The site on this TIGR01244 family phosphatase posed a mixed chemical problem: exposed nonpolar side chains lay among arginines, acidic residues and hydrogen-bonding groups, many of them on loops. A helical minibinder of 71 residues was edited against this surface, and each candidate was compared with the reference, the best design up to that point. All structures and binding changes described here were predicted by computation, and none was measured.

Target sequence: MPPIRPISDRVYISGWLGKDDFTNVKALGFQKVVNFRPDNEAQDQIPSTEAEAAARDAGLEYTHIPVTRQNLFTDDVVGKAAQEFASGERTLAYCASGQRAAIVWAAATVRSHPVDEVLSSAGGCGFDLRLVRDDLEAQAVRARQSPGFWDGRNSASVNDRQAFALGRAETSPYQRRTLLKPSG

Starting binder and first reference: EDERLRRQFQEDAEEFRRVFEEYRRRAGGDPERALDEYFENDEGFRRFLKEYFLRFPDDSLEEILRELGFL

The predicted pose of the binder on its target:
């Protein structure tokens, strides 16, 4: 089972999951899995259809939102991710390494939380996202232009802000090891 | 062809590495301070690194900097 990184109170990030990992994910108290990894990225990768079956057999909700270098910040991807993260359910989000999942989490979350807080939370669990600050700022601006921004939820944004403020979950065993410390 | 693209980024990085040496001199040879100042003060450098980051979105910022010769 790959390391699981608490990026917020309700959302955790990991690298890819094998078929046998979904039982462990359920046992850890997760209710939902979001798979951001496109099919056929690696030879040893299970297809999303098998991941879905394994998740549902374990009693987990499952959503596949494939993320590529071209669609990371599109309204389609970010909006779908925002809906999944707004449910209030304990959610494990994954891709190959976790970094794309963290980027999309950040893009969705800045709709309701300051960019600096989002960057700090991502950095605190091992994802230095400073290079995409401008993209995150753009997401935040678009959310402020409309109370009901297209695929966003105003009530979800209030909940995300309170959960984000409480997102210092104490139970993660993960130790971040980077040469460049965002807060260090 | 990922290898060809990575090599192209290495070639494109030559000008940025040259400018980085000026930042290193100003920082007394401290590469982390030099990198912080270069990153904060040069939009072209940030844009170049971002292109790499988005092309290879599983590579961390640290891995990119090491690969391109800034660490």
């Amino acid at each position: 089972m790959p390391p699981i990184r608490p990026i917020s109170d309700r959302v955790y990030i990991s690298g890819w999951l094998g078929k046998d990992d979904f039982t462990n994910v359920k046992a850890l108290g997760f209710q939902k899995v979001v798979n951001f990894r496109p099919d056929n990225e690696a030879q040893d990768q299970i297809p999303s259809t098998e991941a879905e079956a394994a998740a549902r057999d374990a009693g987990l909700e499952y959503t596949h939102i494939p993320v590529t270098r071209q669609n990371l910040f599109t309204d389609d991807v970010v909006g779908k991710a925002a809906q999944e993260f707004a449910s209030g359910e304990r959610t494990l989000a994954y891709c190959a390494s976790g970094q794309r999942a963290a980027i999309v989490w950040a893009a969705a979350t800045v709709r309701s939380h300051p960019v600096d807080e989002v960057l700090s939370s991502a950095g605190g669990c091992g994802f230095d996202l400073r290079l995409v600050r401008d993209d995150l700022e753009a997401q935040a601006v678009r959310a402020r232009q409309s109370p009901g921004f297209w695929d966003g939820r105003n009530s979800a944004s209030v909940n995300d802000r309170q959960a984000f403020a409480l997102g210092r979950a104490e139970t993660s065993p993960y130790q971040r090891r980077t040469l460049l410390k965002p807060s260090g | 062809e990922d290898e060809r693209l990575r090599r192209q980024f290495q070639e494109d990085a030559e000008e940025f590495r040259r400018v980085f040496e000026e930042y290193r001199r100003r920082a007394g040879g401290d590469p982390e301070r030099a990198l912080d100042e270069y990153f904060e003060n040069d939009e072209g450098f940030r844009r170049f690194l971002k292109e790499y980051f988005l092309r290879f979105p599983d590579d961390s910022l640290e891995e990119i900097l090491r690969e391109l010769g800034f660490l």

## Candidate 1

With F53M+D58N+L61K+E62L, computed binding went down sharply. In the reference, binder Phe53 sat against target Gln99, Ile103, Leu131 and Val132, binder Leu61 also touched Leu131, and binder Asp58 formed a salt bridge with target Arg100. The candidate could not be placed reliably, so damage to this packing and charge pairing was only an inference.

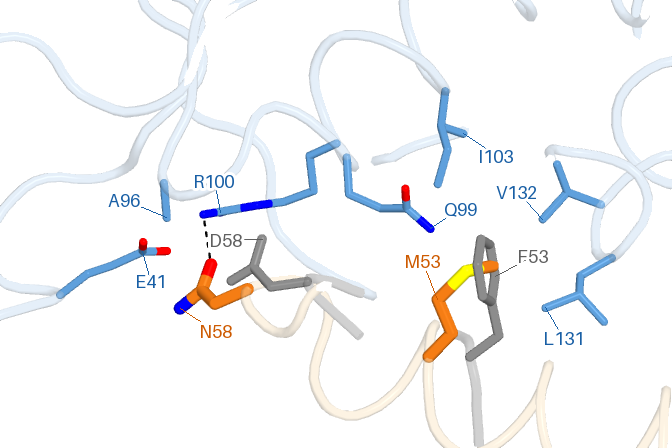
F53M+D58N near target Arg100, Ile103 and Leu131, with old side chains gray, new ones orange and target residues blue. These views use one predicted model apiece and draw its polar contacts as dashes; the description keeps to bonds found in a majority of the models.

## Candidate 2

Computed binding went down for R46H+L54F+P57V+E62A. Binder His46 gained a hydrogen bond to the target's Leu131 backbone, and Phe54 reached target Leu72 and Phe73 as well as Val132. However, binder Val57 lacked proline's backbone hydrogen bond to target Gln99, a loss that may have outweighed the gains.

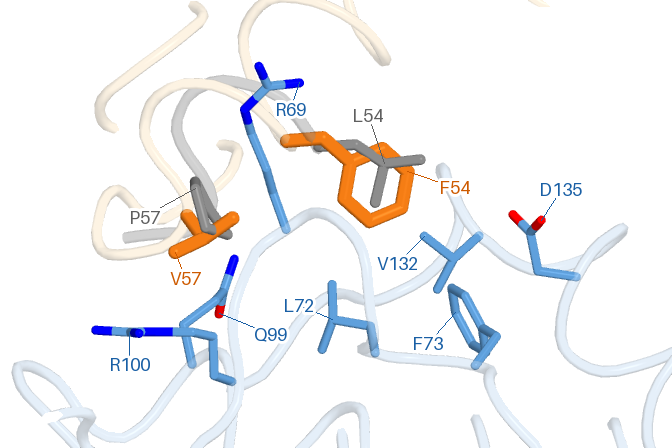
L54F+P57V with target Leu72, Phe73, Gln99 and Val132.

## Candidate 3

L49Q+F53A+D58K+R66S sent computed binding far down. No dependable pose emerged. The edits removed nonpolar surface that binder Leu49 and Phe53 had laid against target Leu131 and reversed the charge facing target Arg100, both plausible costs. The starting binder remained the reference.

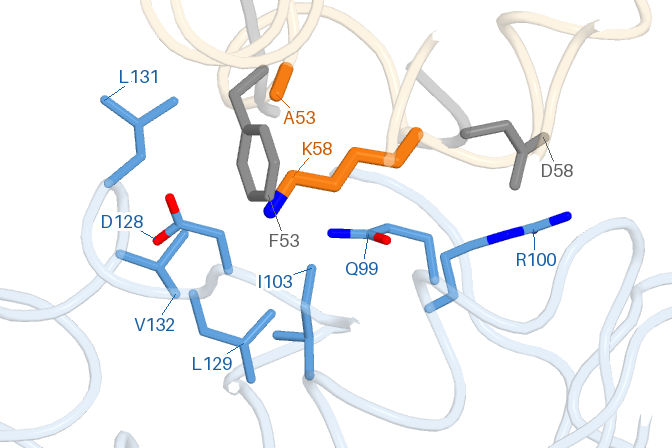
F53A+D58K with target Gln99, Arg100, Ile103 and Leu131.

## Candidate 4

With E40R+P57L, computed binding went up, and both edits were carried forward. Binder Leu57 kept proline's contacts with target Arg69 and Arg100 and the backbone hydrogen bond to Gln99, while its longer side chain reached target Leu72. Binder Leu61 also met target Arg130. Because binder Arg40 made no lasting contact, added nonpolar packing was the likelier explanation, though neither edit was tested alone.

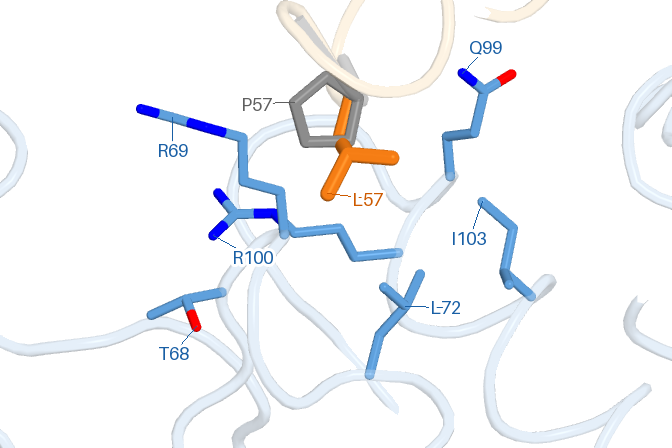
P57L with target Arg69, Leu72, Gln99 and Arg100.

## Candidate 5

For L49G+R55Y+D59W+S60Y, computed binding went down steeply. The binder's position became uncertain, leaving no new contacts to interpret. Glycine removed the side chain that had touched target Leu131 and may have loosened binder helix 3, while the new aromatic residues at 59 and 60 may have crowded the loop beside target Gln99.

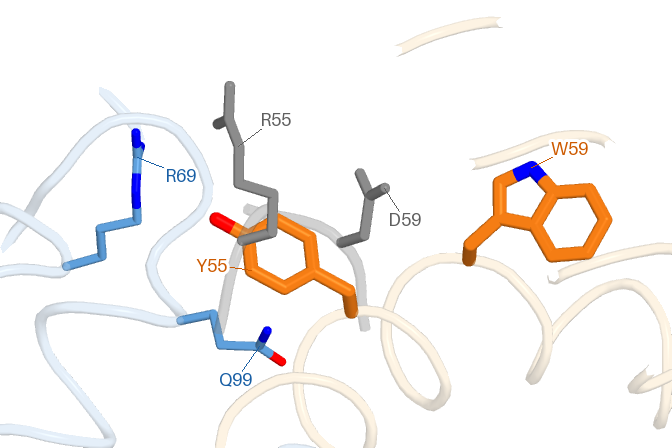
R55Y+D59W laid onto the earlier pose, with target Arg69 and Gln99.

## Candidate 6

R55N alone took computed binding up and entered the reference. Binder Arg55 had lain against target Arg69, bringing positive charges together. Neutral Asn55 instead hydrogen-bonded to Arg69 and the target's Tyr174 backbone, and its own backbone bonded to target Arg176. Binder helix 1 also engaged Arg176, through Asp2 and Leu5, and Tyr174, through Gln8. Relief of repulsion and the new contacts probably both contributed.

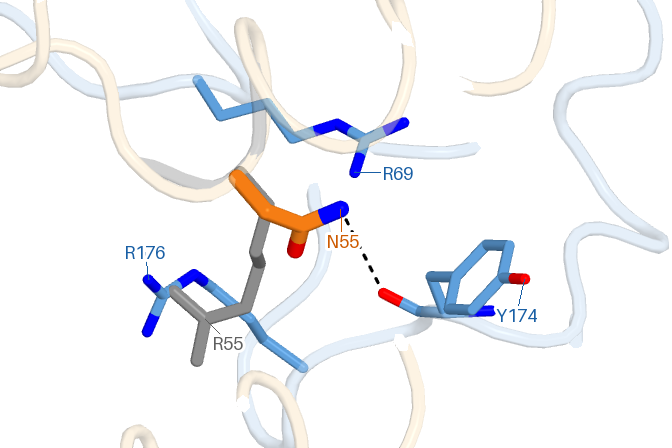
R55N with target Arg69, Tyr174 and Arg176, the old binder laid onto the new pose.

## Candidate 7

Computed binding went far down after Q8E+K50W+N55A+D59L. In a shifted pose, binder Trp50 lay against target Phe73, Leu131 and Val132 but gave up lysine's salt bridge to target Asp135. Binder Ala55 lost asparagine's hydrogen bonds, Leu59 lost the backbone bond to target Gln99, and Glu8 left target Tyr174. Extra packing and new salt bridges elsewhere apparently did not compensate.

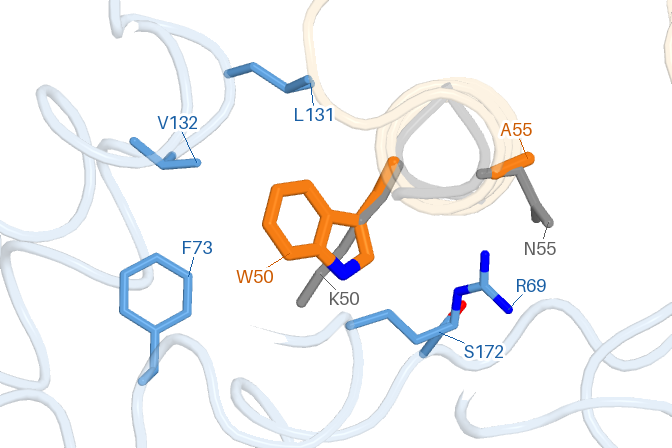
K50W+N55A with target Arg69, Phe73 and Leu131, the old binder laid onto the new pose.

## Candidate 8

R46Y+K50Y+N55D+L57S brought computed binding down by a wide margin. The complex was too uncertain to reveal a cause. Possible costs included removing the positive partner of target Asp135 and replacing binder Leu57 with a small polar side chain.

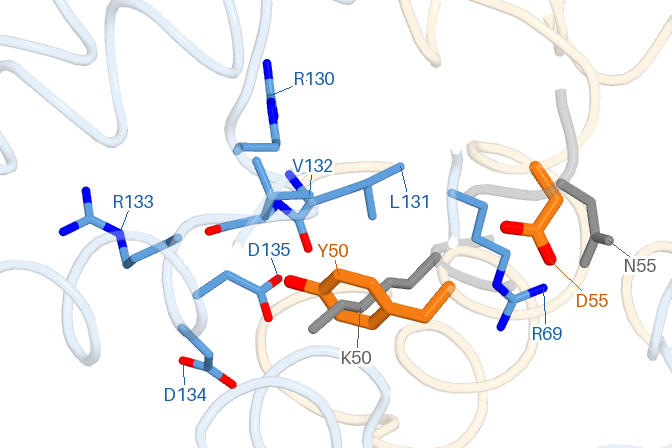
K50Y+N55D laid onto the earlier pose, with target Arg69, Leu131 and Asp135.

## Candidate 9

Computed binding went up for Q10R+F39I+D59A+E62D, which became the reference. Binder Ala59 preserved the hydrogen bond to target Gln99, which used only the binder's backbone. Binder Ile39 merely grazed target Arg130, whereas phenylalanine had rested on both Arg130 and Leu131. Binder Asp12 stopped packing against target Tyr174, and binder Arg10 and Asp62 made no persistent contact. These contacts did not explain the gain.

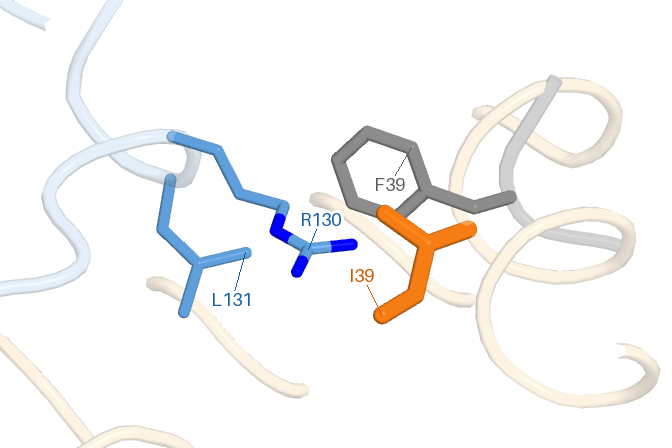
F39I with target Arg130 and Leu131.

## Candidate 10

With K50H alone, computed binding went down. Binder Lys50 had lain along target Leu131 and formed a salt bridge with Asp135, whereas histidine touched target Val132 and offered Asp135 a hydrogen bond. The shorter, mostly neutral side chain was probably a poorer partner for the carboxylate.

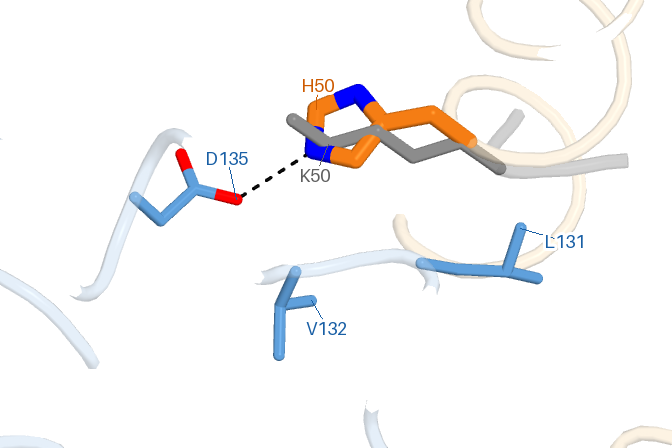
K50H with target Leu131, Val132 and Asp135.

## Candidate 11

F9K+D12Y+E15Y+F53E drove computed binding sharply down. Binder Glu53 kept none of phenylalanine's contacts, consistent with the cost of placing a charge on a largely nonpolar patch. The binder moved, its residues 5, 9 and 51 left target Tyr174, and its Leu57 lost the backbone bond to target Gln99. No single edit could be blamed.

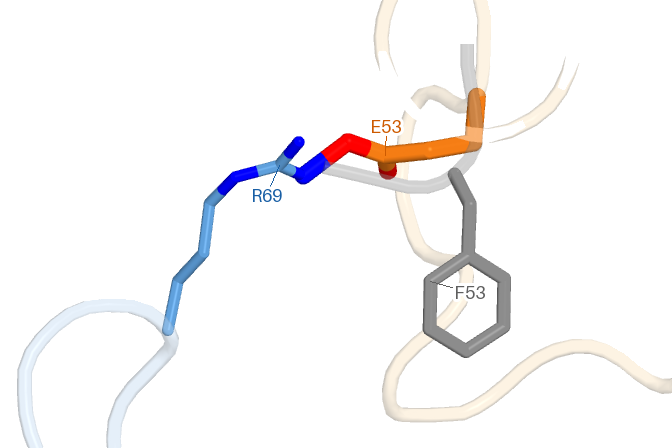
F53E with target Arg69, the old binder laid onto the new pose.

## Candidate 12

After D12W+D36Y+F53M+L61S, computed binding went down heavily. Binder Trp12 lost aspartate's hydrogen bond to target Tyr174, and Tyr36 lost the salt bridge to target Arg130. In the altered pose, binder Met53 only brushed the patch that phenylalanine had covered, while Ser61 traded target Arg130 and Leu131 for Asp128. Polar and nonpolar losses probably added together.

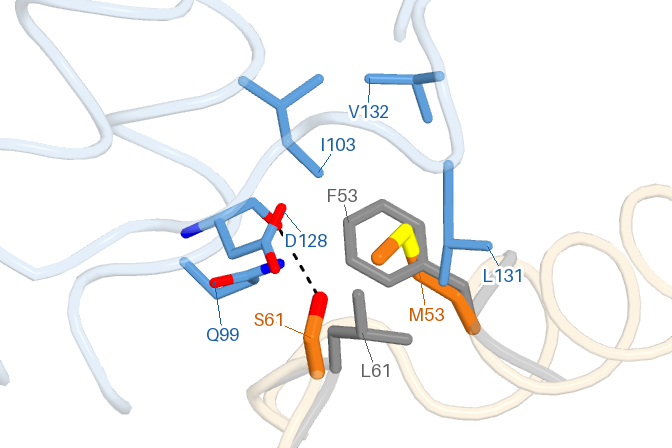
F53M+L61S with target Ile103, Asp128 and Leu131, the old binder laid onto the new pose.

## Candidate 13

Computed binding went down steeply with Q8Y+E51Y. Binder Glu51 had formed a salt bridge with target Arg69, hydrogen-bonded to Ser172 and touched Tyr174; tyrosine only rested against Ser172. The pose changed, and binder Tyr8 met target Thr178 instead of Tyr174. Loss of the charge pair and of packing around Tyr174 offered a likely explanation.

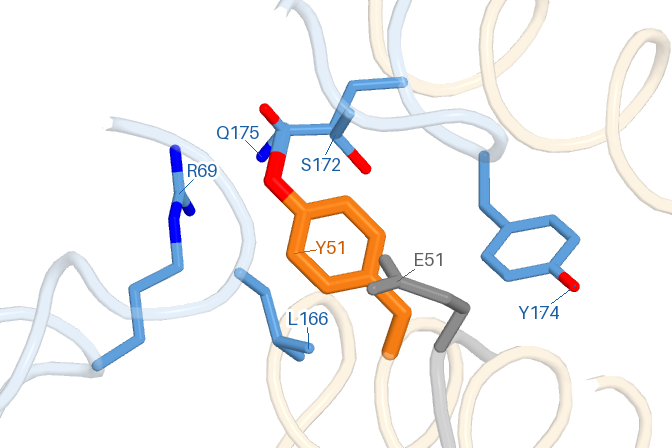
E51Y with target Arg69, Ser172 and Tyr174.

## Candidate 14

The single edit F16I moved computed binding down. Binder Phe16 had rested against target Pro182, a contact that isoleucine did not maintain. The binder shifted, and its Leu5, Phe9 and Glu51 lost their packing against target Tyr174, suggesting that the ring had helped seat helix 1.

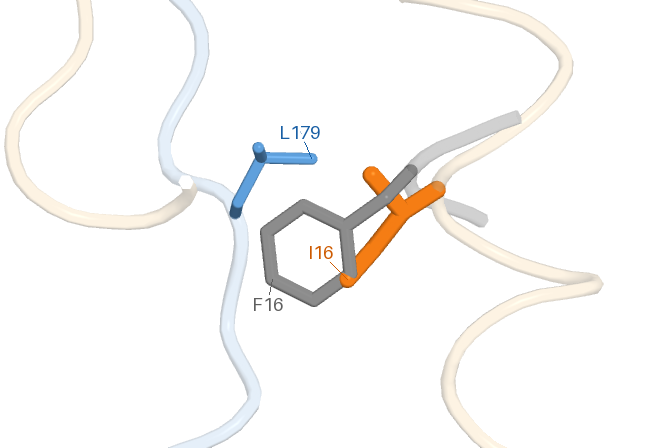
F16I with target Leu179, the old binder laid onto the new pose.

## Candidate 15

With F9Y+F45K, computed binding went far down. Binder Tyr9 still touched target Tyr174, and position 45 had no stable target contact before or after. Elsewhere, binder Leu61 left target Arg130, while binder Glu32 paired with that arginine but approached the like-charged target Asp128. These changes hardly explained so large a drop; lysine may have disturbed the binder's own packing.

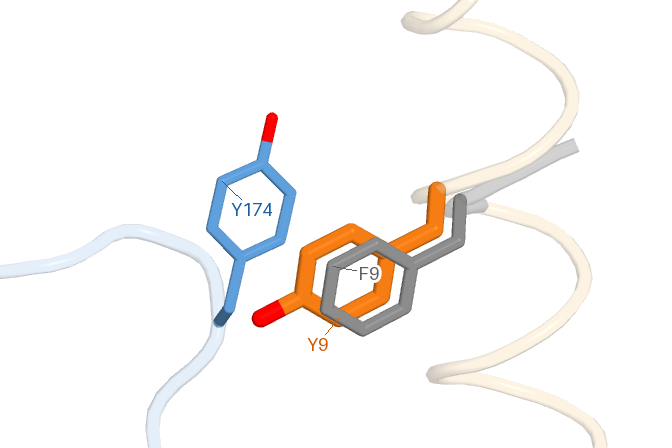
F9Y with target Tyr174.

## The resulting design

Candidate 9 was the best design overall, with computed binding far above that of the start. It carried Q10R+F39I+E40R+R55N+P57L+D59A+E62D.

Final sequence: EDERLRRQFREDAEEFRRVFEEYRRRAGGDPERALDEYIRNDEGFRRFLKEYFLNFLDASLDEILRELGFL

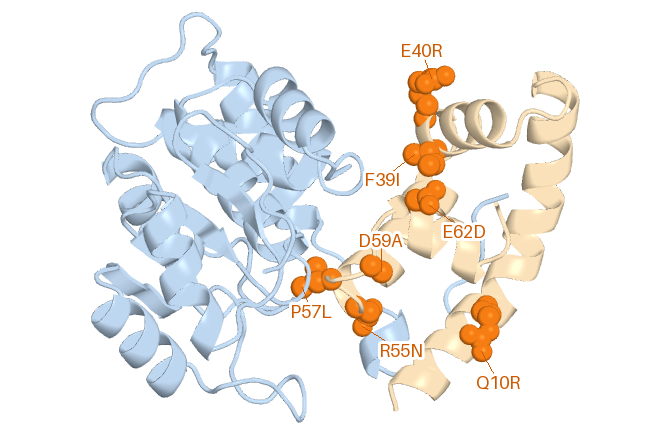
The final complex, with the target pale blue, the binder pale orange and side chains that differ from the start as orange spheres.

## What the predictions favored

The predictions favored a nonpolar center: binder Phe53 against target Gln99, Ile103, Leu131 and Val132, supported by binder Leu49 and Leu61. Complementary charges surrounded it, with binder Lys50, Glu51, Asp58 and Asp36 facing target Asp135, Arg69, Arg100 and Arg130, respectively. Binder Leu57 and Ala59 held target Gln99 through backbone hydrogen bonds. Binder helix 1 covered target Tyr174 with Leu5, Gln8, Phe9 and Asp12, and set the aromatic Phe16 on target Pro182.

Single edits supported lysine over histidine at binder position 50, phenylalanine over isoleucine at 16, and neutral asparagine over arginine at 55, although Asn55's hydrogen bonds were not among the final contacts. The other preferences were inferred from combined edits. On that evidence, the predictions favored avoiding a positive charge beside target Arg69, smaller or charged replacements for binder Phe53, bulky side chains at binder position 59, and added aromatic surface that came at the cost of a salt bridge.